# Substitutions in a minibinder against 4-oxalocrotonate tautomerase

The binder covers an edge strand of 4-oxalocrotonate tautomerase from Alphaproteobacteria, the largely nonpolar face of a neighbouring helix, and a patch near the C-terminus. Every structure and outcome here comes from computer prediction of the complex and evaluation of its interface, not from measurement.

Target sequence: MPFVNIRIVKQVIEHDPEGIKDKVQSAVTDSIAEAVGIPKENVWVTFEEVDETDWFAGGARVKELRAGA

Starting binder: SVEEDAGGKVRINLAALAKEAGETDIIPVIVDVEPSSPNPRRIALRVTLKTVRVLIAHAQSPRTKRTYTRIEERLEELLAQ

The binder's third strand pairs with the target's strand from F3 to R7, while its second helix lies along the target's helix. Each mutant is compared with the baseline, the best design so far. Substitutions are always in the binder.

## I30→Y

Q: What happens with I30→Y, in the binder's pairing strand?

A: The mutant ranks far lower. Tyrosine keeps the backbone hydrogen bond to target R7 and the packing on target W55, and adds packing on R7. However, binder I43 loses target A35, suggesting that the larger ring shifts the binder's seating.

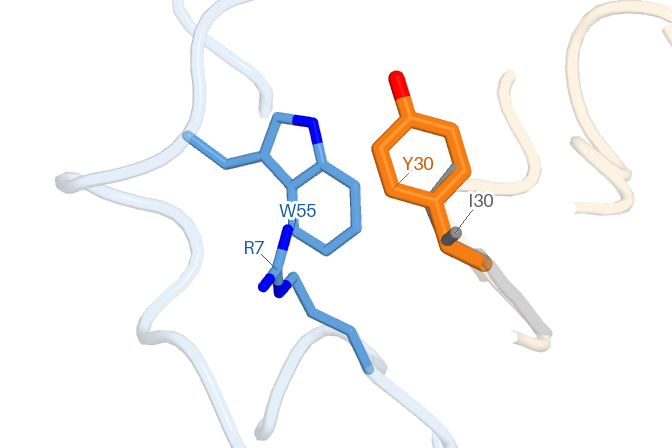
I30→Y beside target R7 and W55, with the old side chain gray, the new one orange and target residues blue. The close-ups each come from a single predicted structure, whose polar contacts are dashed; the text follows the consensus of the predictions, so the two can differ.

## S37→I + T51→Y

Q: How does the binder fare with S37→I + T51→Y?

A: The calculation strongly disfavors it. In a loop, I37 packs on target P2 and V36, where serine only grazed V36. In the second helix, Y51 adds target I6 to threonine's contact with V24. Binder I43 again loses target A35; the extra bulk may fit poorly, though neither substitution can be singled out.

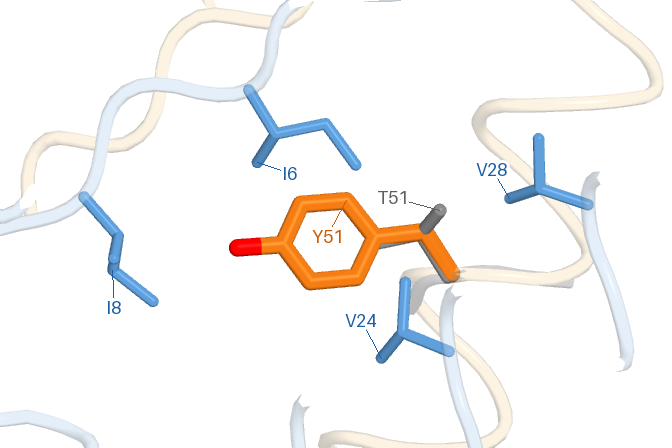
T51→Y among target I6, I8, V24 and V28.

## D25→H + H58→N

Q: What do D25→H + H58→N do?

A: The mutant is more likely to bind, by the model, and becomes the baseline. Loop residue D25 hardly reached target A69, whereas histidine packs on A69 and R66. In the second helix, N58 keeps the hydrogen bond to target H15 and packing on I20, but gives up packing on K23. Either substitution could be responsible.

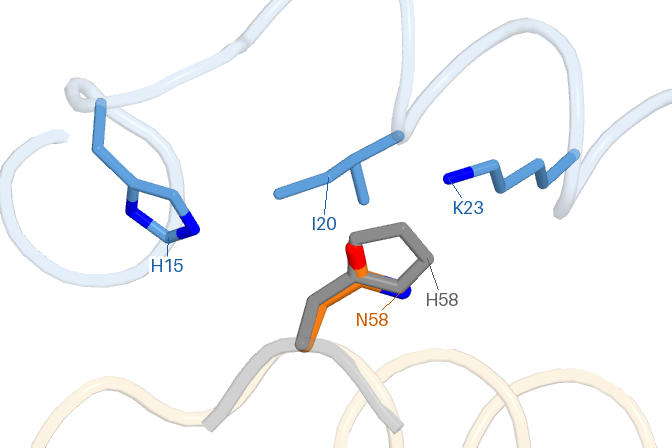
H58→N near target H15, I20 and K23.

## I26→P

Q: How does I26→P affect the loop before the pairing strand?

A: The ranking is about the same, so the baseline stays. Both side chains only brush target L65. Binder H25 and I27 gain contacts around target L65 and R66, while binder R63 loses its hydrogen bond to target A69, perhaps an even trade.

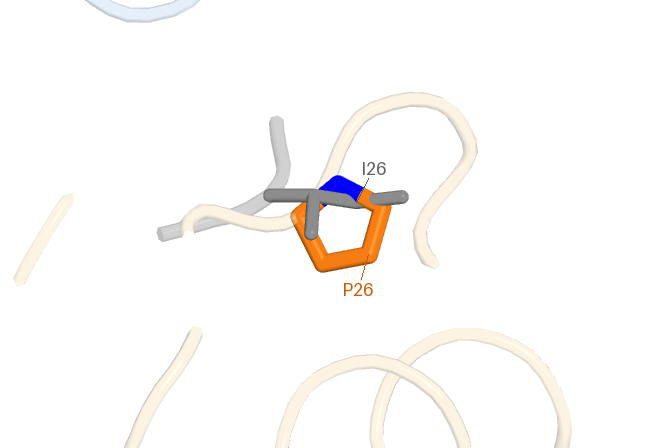
I26→P, with no target residue close enough to draw.

## I27→V

Q: What about I27→V, in the same loop?

A: The calculation has no real preference, and I27 stays. Valine rests on target V12, which isoleucine scarcely met, but binder V47 loses target V4. Either branched nonpolar residue seems acceptable.

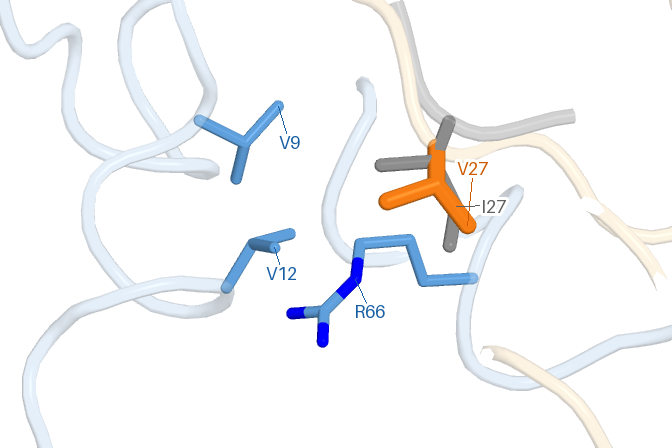
I27→V near target V9, V12 and R66.

## T64→D

Q: What follows from T64→D, in the binder's third helix?

A: This mutant ranks higher and is carried forward as the baseline. Threonine had no stable partner, while aspartate forms a salt bridge with target R66. Backbone hydrogen bonds also appear from binder I26 to target R66 and binder P28 to target V9. The charge pair plausibly steadies this region, outweighing the contacts that binder V47 and Y68 lose with target V4 and V12.

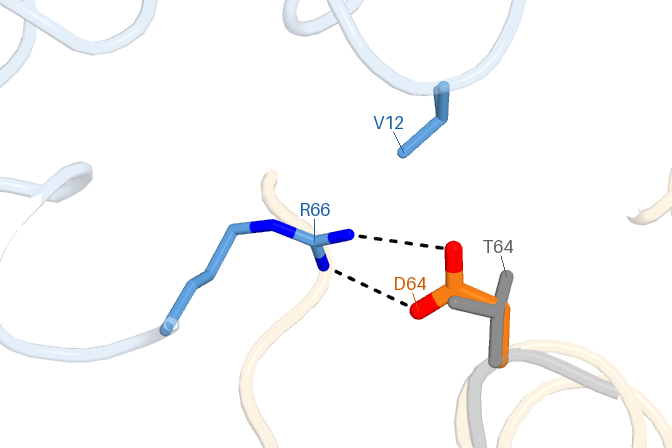
T64→D near target V12 and R66.

## D5→L

Q: Does D5→L, in the binder's first strand, matter?

A: The predicted chance of binding hardly moves, and D5 stays. Neither residue makes lasting contact with the target, which probably explains the tolerance, although binder I26 picks up packing on target R66.

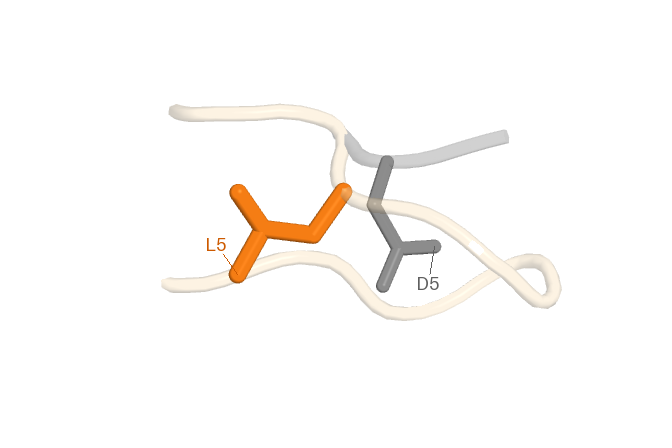
D5→L, with no target residue near enough to show.

## H25→L + V31→S

Q: How do H25→L + V31→S compare with the baseline?

A: The mutant is much less likely to bind, by the model. L25 packs on target A69, where histidine now only skims R66, and binder I26 loses its hydrogen bond to R66. In the pairing strand, V31 packed on target I6, which the small, polar serine hardly reaches. That lost nonpolar contact is a plausible cause, though it is not tested alone.

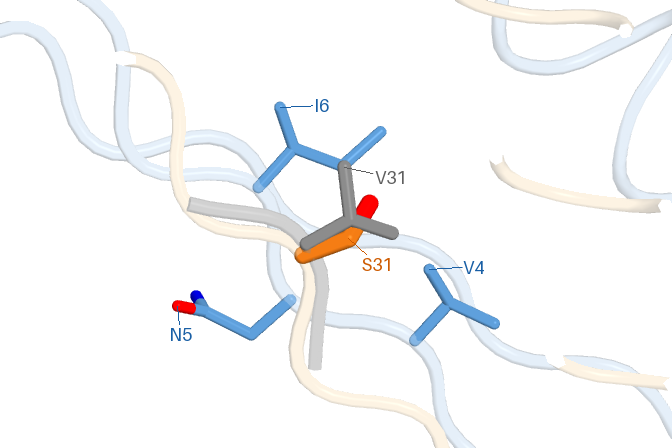
V31→S opposite target V4, N5 and I6.

## I26→P + K50→Q

Q: What is the effect of I26→P + K50→Q?

A: The pair ranks lower. Proline keeps this baseline's contact with target L65 and hydrogen bond to R66, and adds packing on R66, but binder P28 loses its bond to target V9. In the second helix, Q50 holds target A27 and lets go of S31. Either loss might contribute.

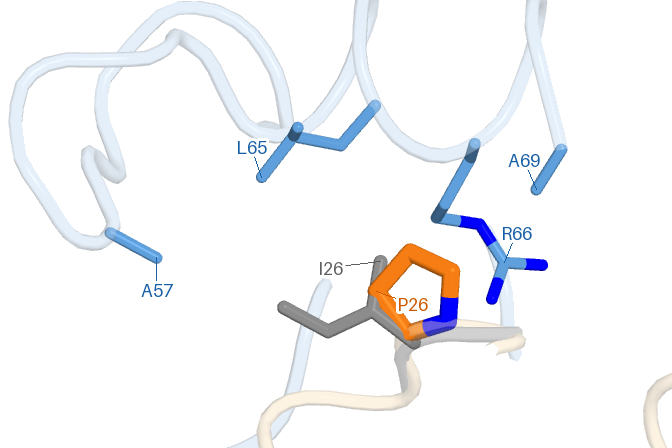
I26→P near target A57, L65, R66 and A69.

## I26→P + E73→R

Q: And I26→P + E73→R?

A: The calculation disfavors this mutant. Proline makes the same contacts, and the bond from binder P28 to target V9 disappears again. Position 73, in the third helix, has no persistent target contact with either charge, so any effect it has is probably indirect.

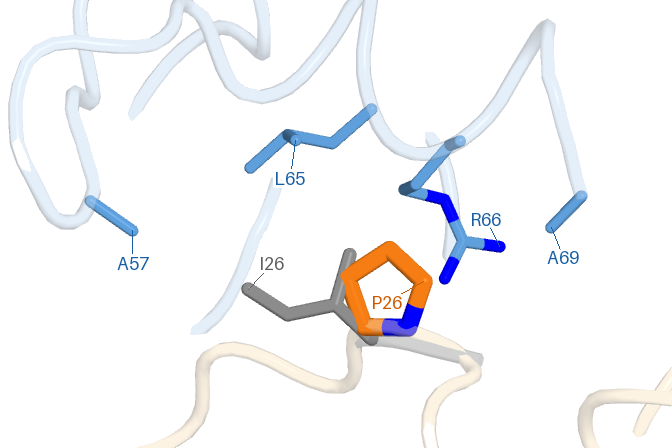
I26→P beside target A57, L65, R66 and A69.

## I26→P + P35→V

Q: Where does I26→P + P35→V rank?

A: It comes out roughly level, and the baseline is kept. Just past the pairing strand, V35 packs on target P2, which P35 only brushed. P26 behaves as before, and binder P28 again loses its bond to target V9. Valine may compensate, or that bond may matter little by itself.

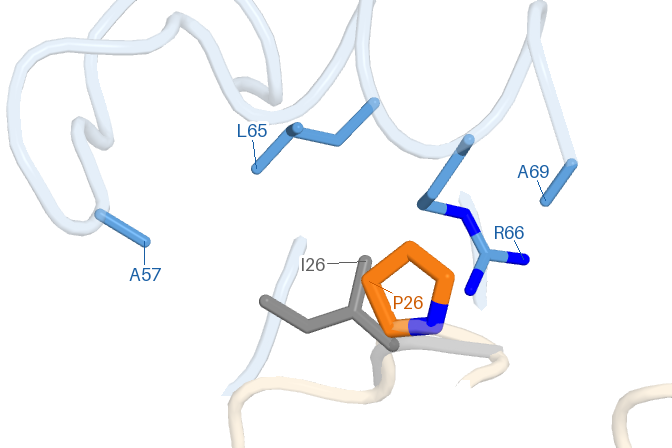
I26→P with target A57, L65, R66 and A69.

## P28→M + V54→W

Q: What happens with P28→M + V54→W?

A: The mutant ranks far lower, and the model cannot place it reliably on the target. Loop residue P28 nestled against target V9, W55 and V62, and helix residue V54 against target K23 and V24. Larger side chains may overcrowd these sites, but the new contacts are unknown.

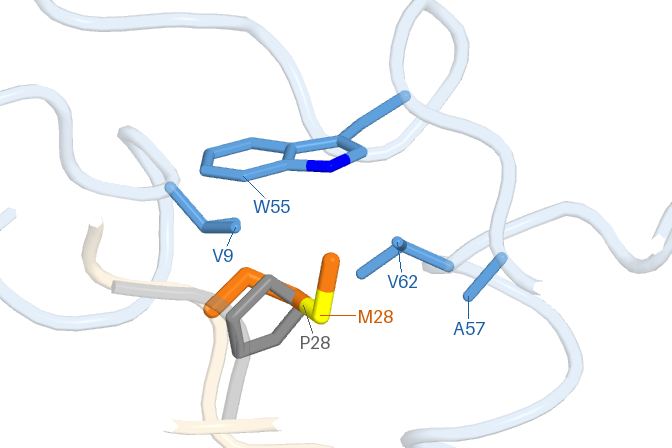
P28→M near target V9, W55, A57 and V62.

## P28→R

Q: What does P28→R do by itself?

A: Binding becomes much less likely, by the model. Arginine retains proline's contacts, yet binder I26 and D64 lose their hydrogen bond and salt bridge to target R66, and binder L55 loses target I8. A long, charged side chain probably suits this nonpolar patch poorly, and proline's rigidity may help shape the loop.

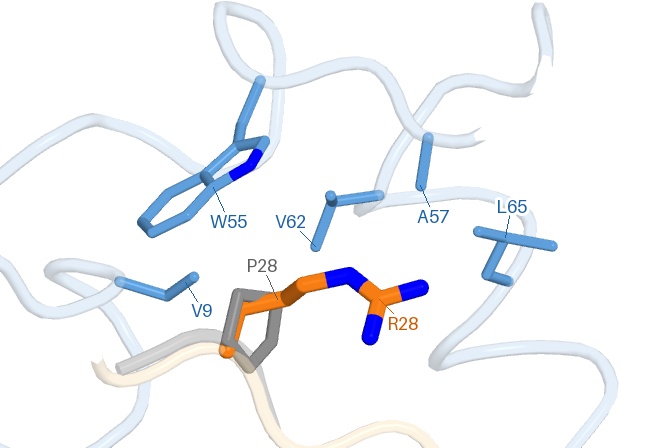
P28→R among target V9, W55, A57, V62 and L65.

## I26→W + E34→F

Q: How do the aromatic substitutions I26→W + E34→F fare?

A: The calculation disfavors them. W26 keeps isoleucine's contacts and reaches target A57. At the end of the pairing strand, F34 keeps the backbone bond to target F3 and also packs on it. With only gains in view, the contacts do not explain the decline.

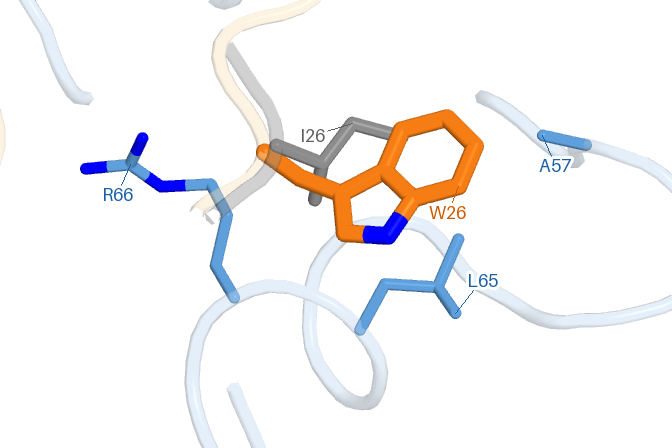
I26→W near target A57, L65 and R66.

## I30→W + N58→D

Q: What results from I30→W + N58→D?

A: This mutant ranks far lower. Like tyrosine earlier, W30 adds packing on target R7 while binder I43 loses target A35. D58 turns asparagine's hydrogen bond with target K23 into a salt bridge and adds a bond to H15, but sits near the like charge of target D16. The echo of I30→Y points to bulk at position 30, though repulsion may contribute.

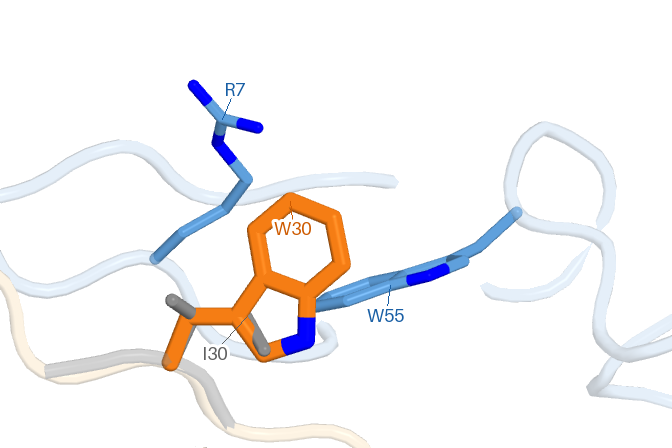
I30→W beside target R7 and W55.

## K50→Q

Q: What does K50→Q do alone?

A: The ranking is essentially unchanged, and K50 stays. Glutamine keeps target A27 and loses S31, while binder I26 and V47 gain packing on target R66 and V4. Lysine's charge seems dispensable, and this substitution alone does not account for the drop with I26→P + K50→Q.

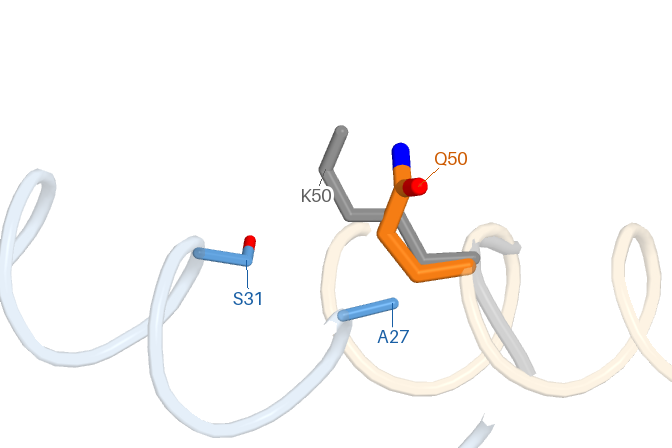
K50→Q beside target A27 and S31.

## V33→L + K50→T

Q: How does the model judge V33→L + K50→T?

A: It finds the mutant less likely to bind. Strand residue V33 packed on target V4, but leucine only skims V4 and F3. T50 keeps target A27 and trades S31 for V28. A new salt bridge from binder D32 to target R7 does not rescue the pair. Valine's β-branched shape may suit the strand better, though the substitutions are not separated.

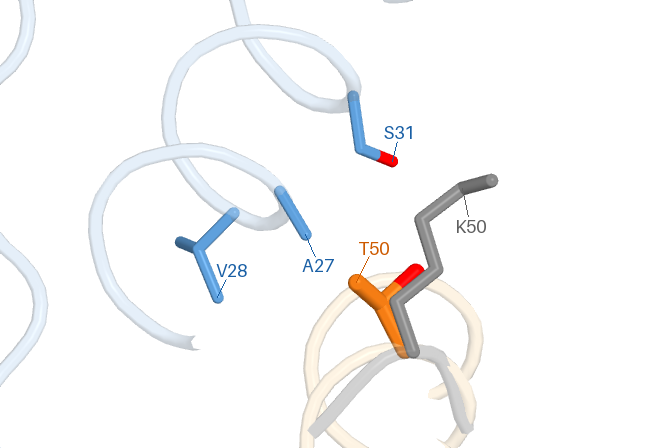
K50→T near target A27, V28 and S31.

## D64→G

Q: What happens with D64→G, in the third helix?

A: The mutant ranks lower. Glycine cannot form the salt bridge to target R66, and the backbone bonds from binder I26 and P28 that arrived with aspartate vanish too. This supports an anchoring role for D64, although glycine may also loosen the helix.

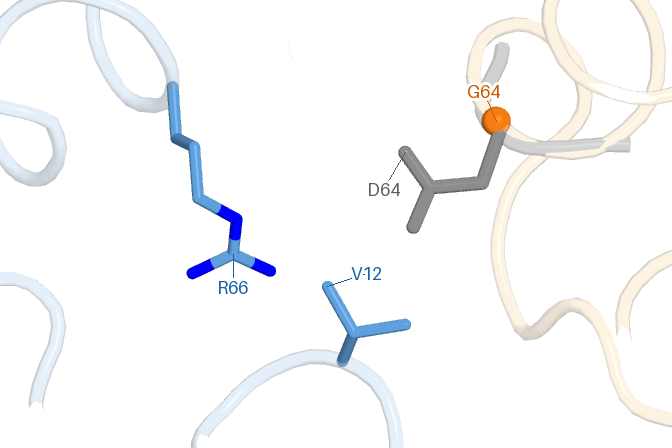
D64→G near target V12 and R66.

## The resulting design

The best design carries D25→H + H58→N + T64→D. It ranks far higher than the start, and its interface is predicted with confidence.

Final binder: SVEEDAGGKVRINLAALAKEAGETHIIPVIVDVEPSSPNPRRIALRVTLKTVRVLIANAQSPRDKRTYTRIEERLEELLAQ

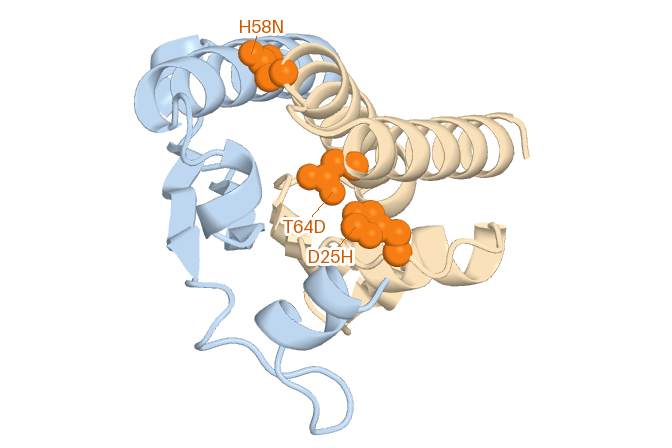
The whole final complex, with the target pale blue, the binder pale orange and side chains that differ from the start as orange spheres.

## What this target wants from a binder

The predictions favor a strand whose backbone pairs with target V9, R7, N5 and F3 through binder positions 28, 30, 32 and 34. Modest nonpolar side chains accompany it: proline at 28 against target V9, W55 and V62, isoleucine at 30 against W55, and valines at 29, 31 and 33 against I8, I6 and V4. Binder I43, V47, T51 and V54 cover the target's helix, and position 50 accepts lysine or glutamine.

At the rim, the calculation favors aspartate at 64, facing target R66. It also favors histidine at 25 together with asparagine at 58, the latter hydrogen bonding to target H15 and K23.

The predictions argue against large aromatics at 30, arginine at 28 and glycine at 64. More tentatively, since these come only in pairs, they discourage bulky rings at 51 and 54 and replacing the valines at 31 and 33. Extra contacts alone are no guide: several mutants gain them and still rank lower.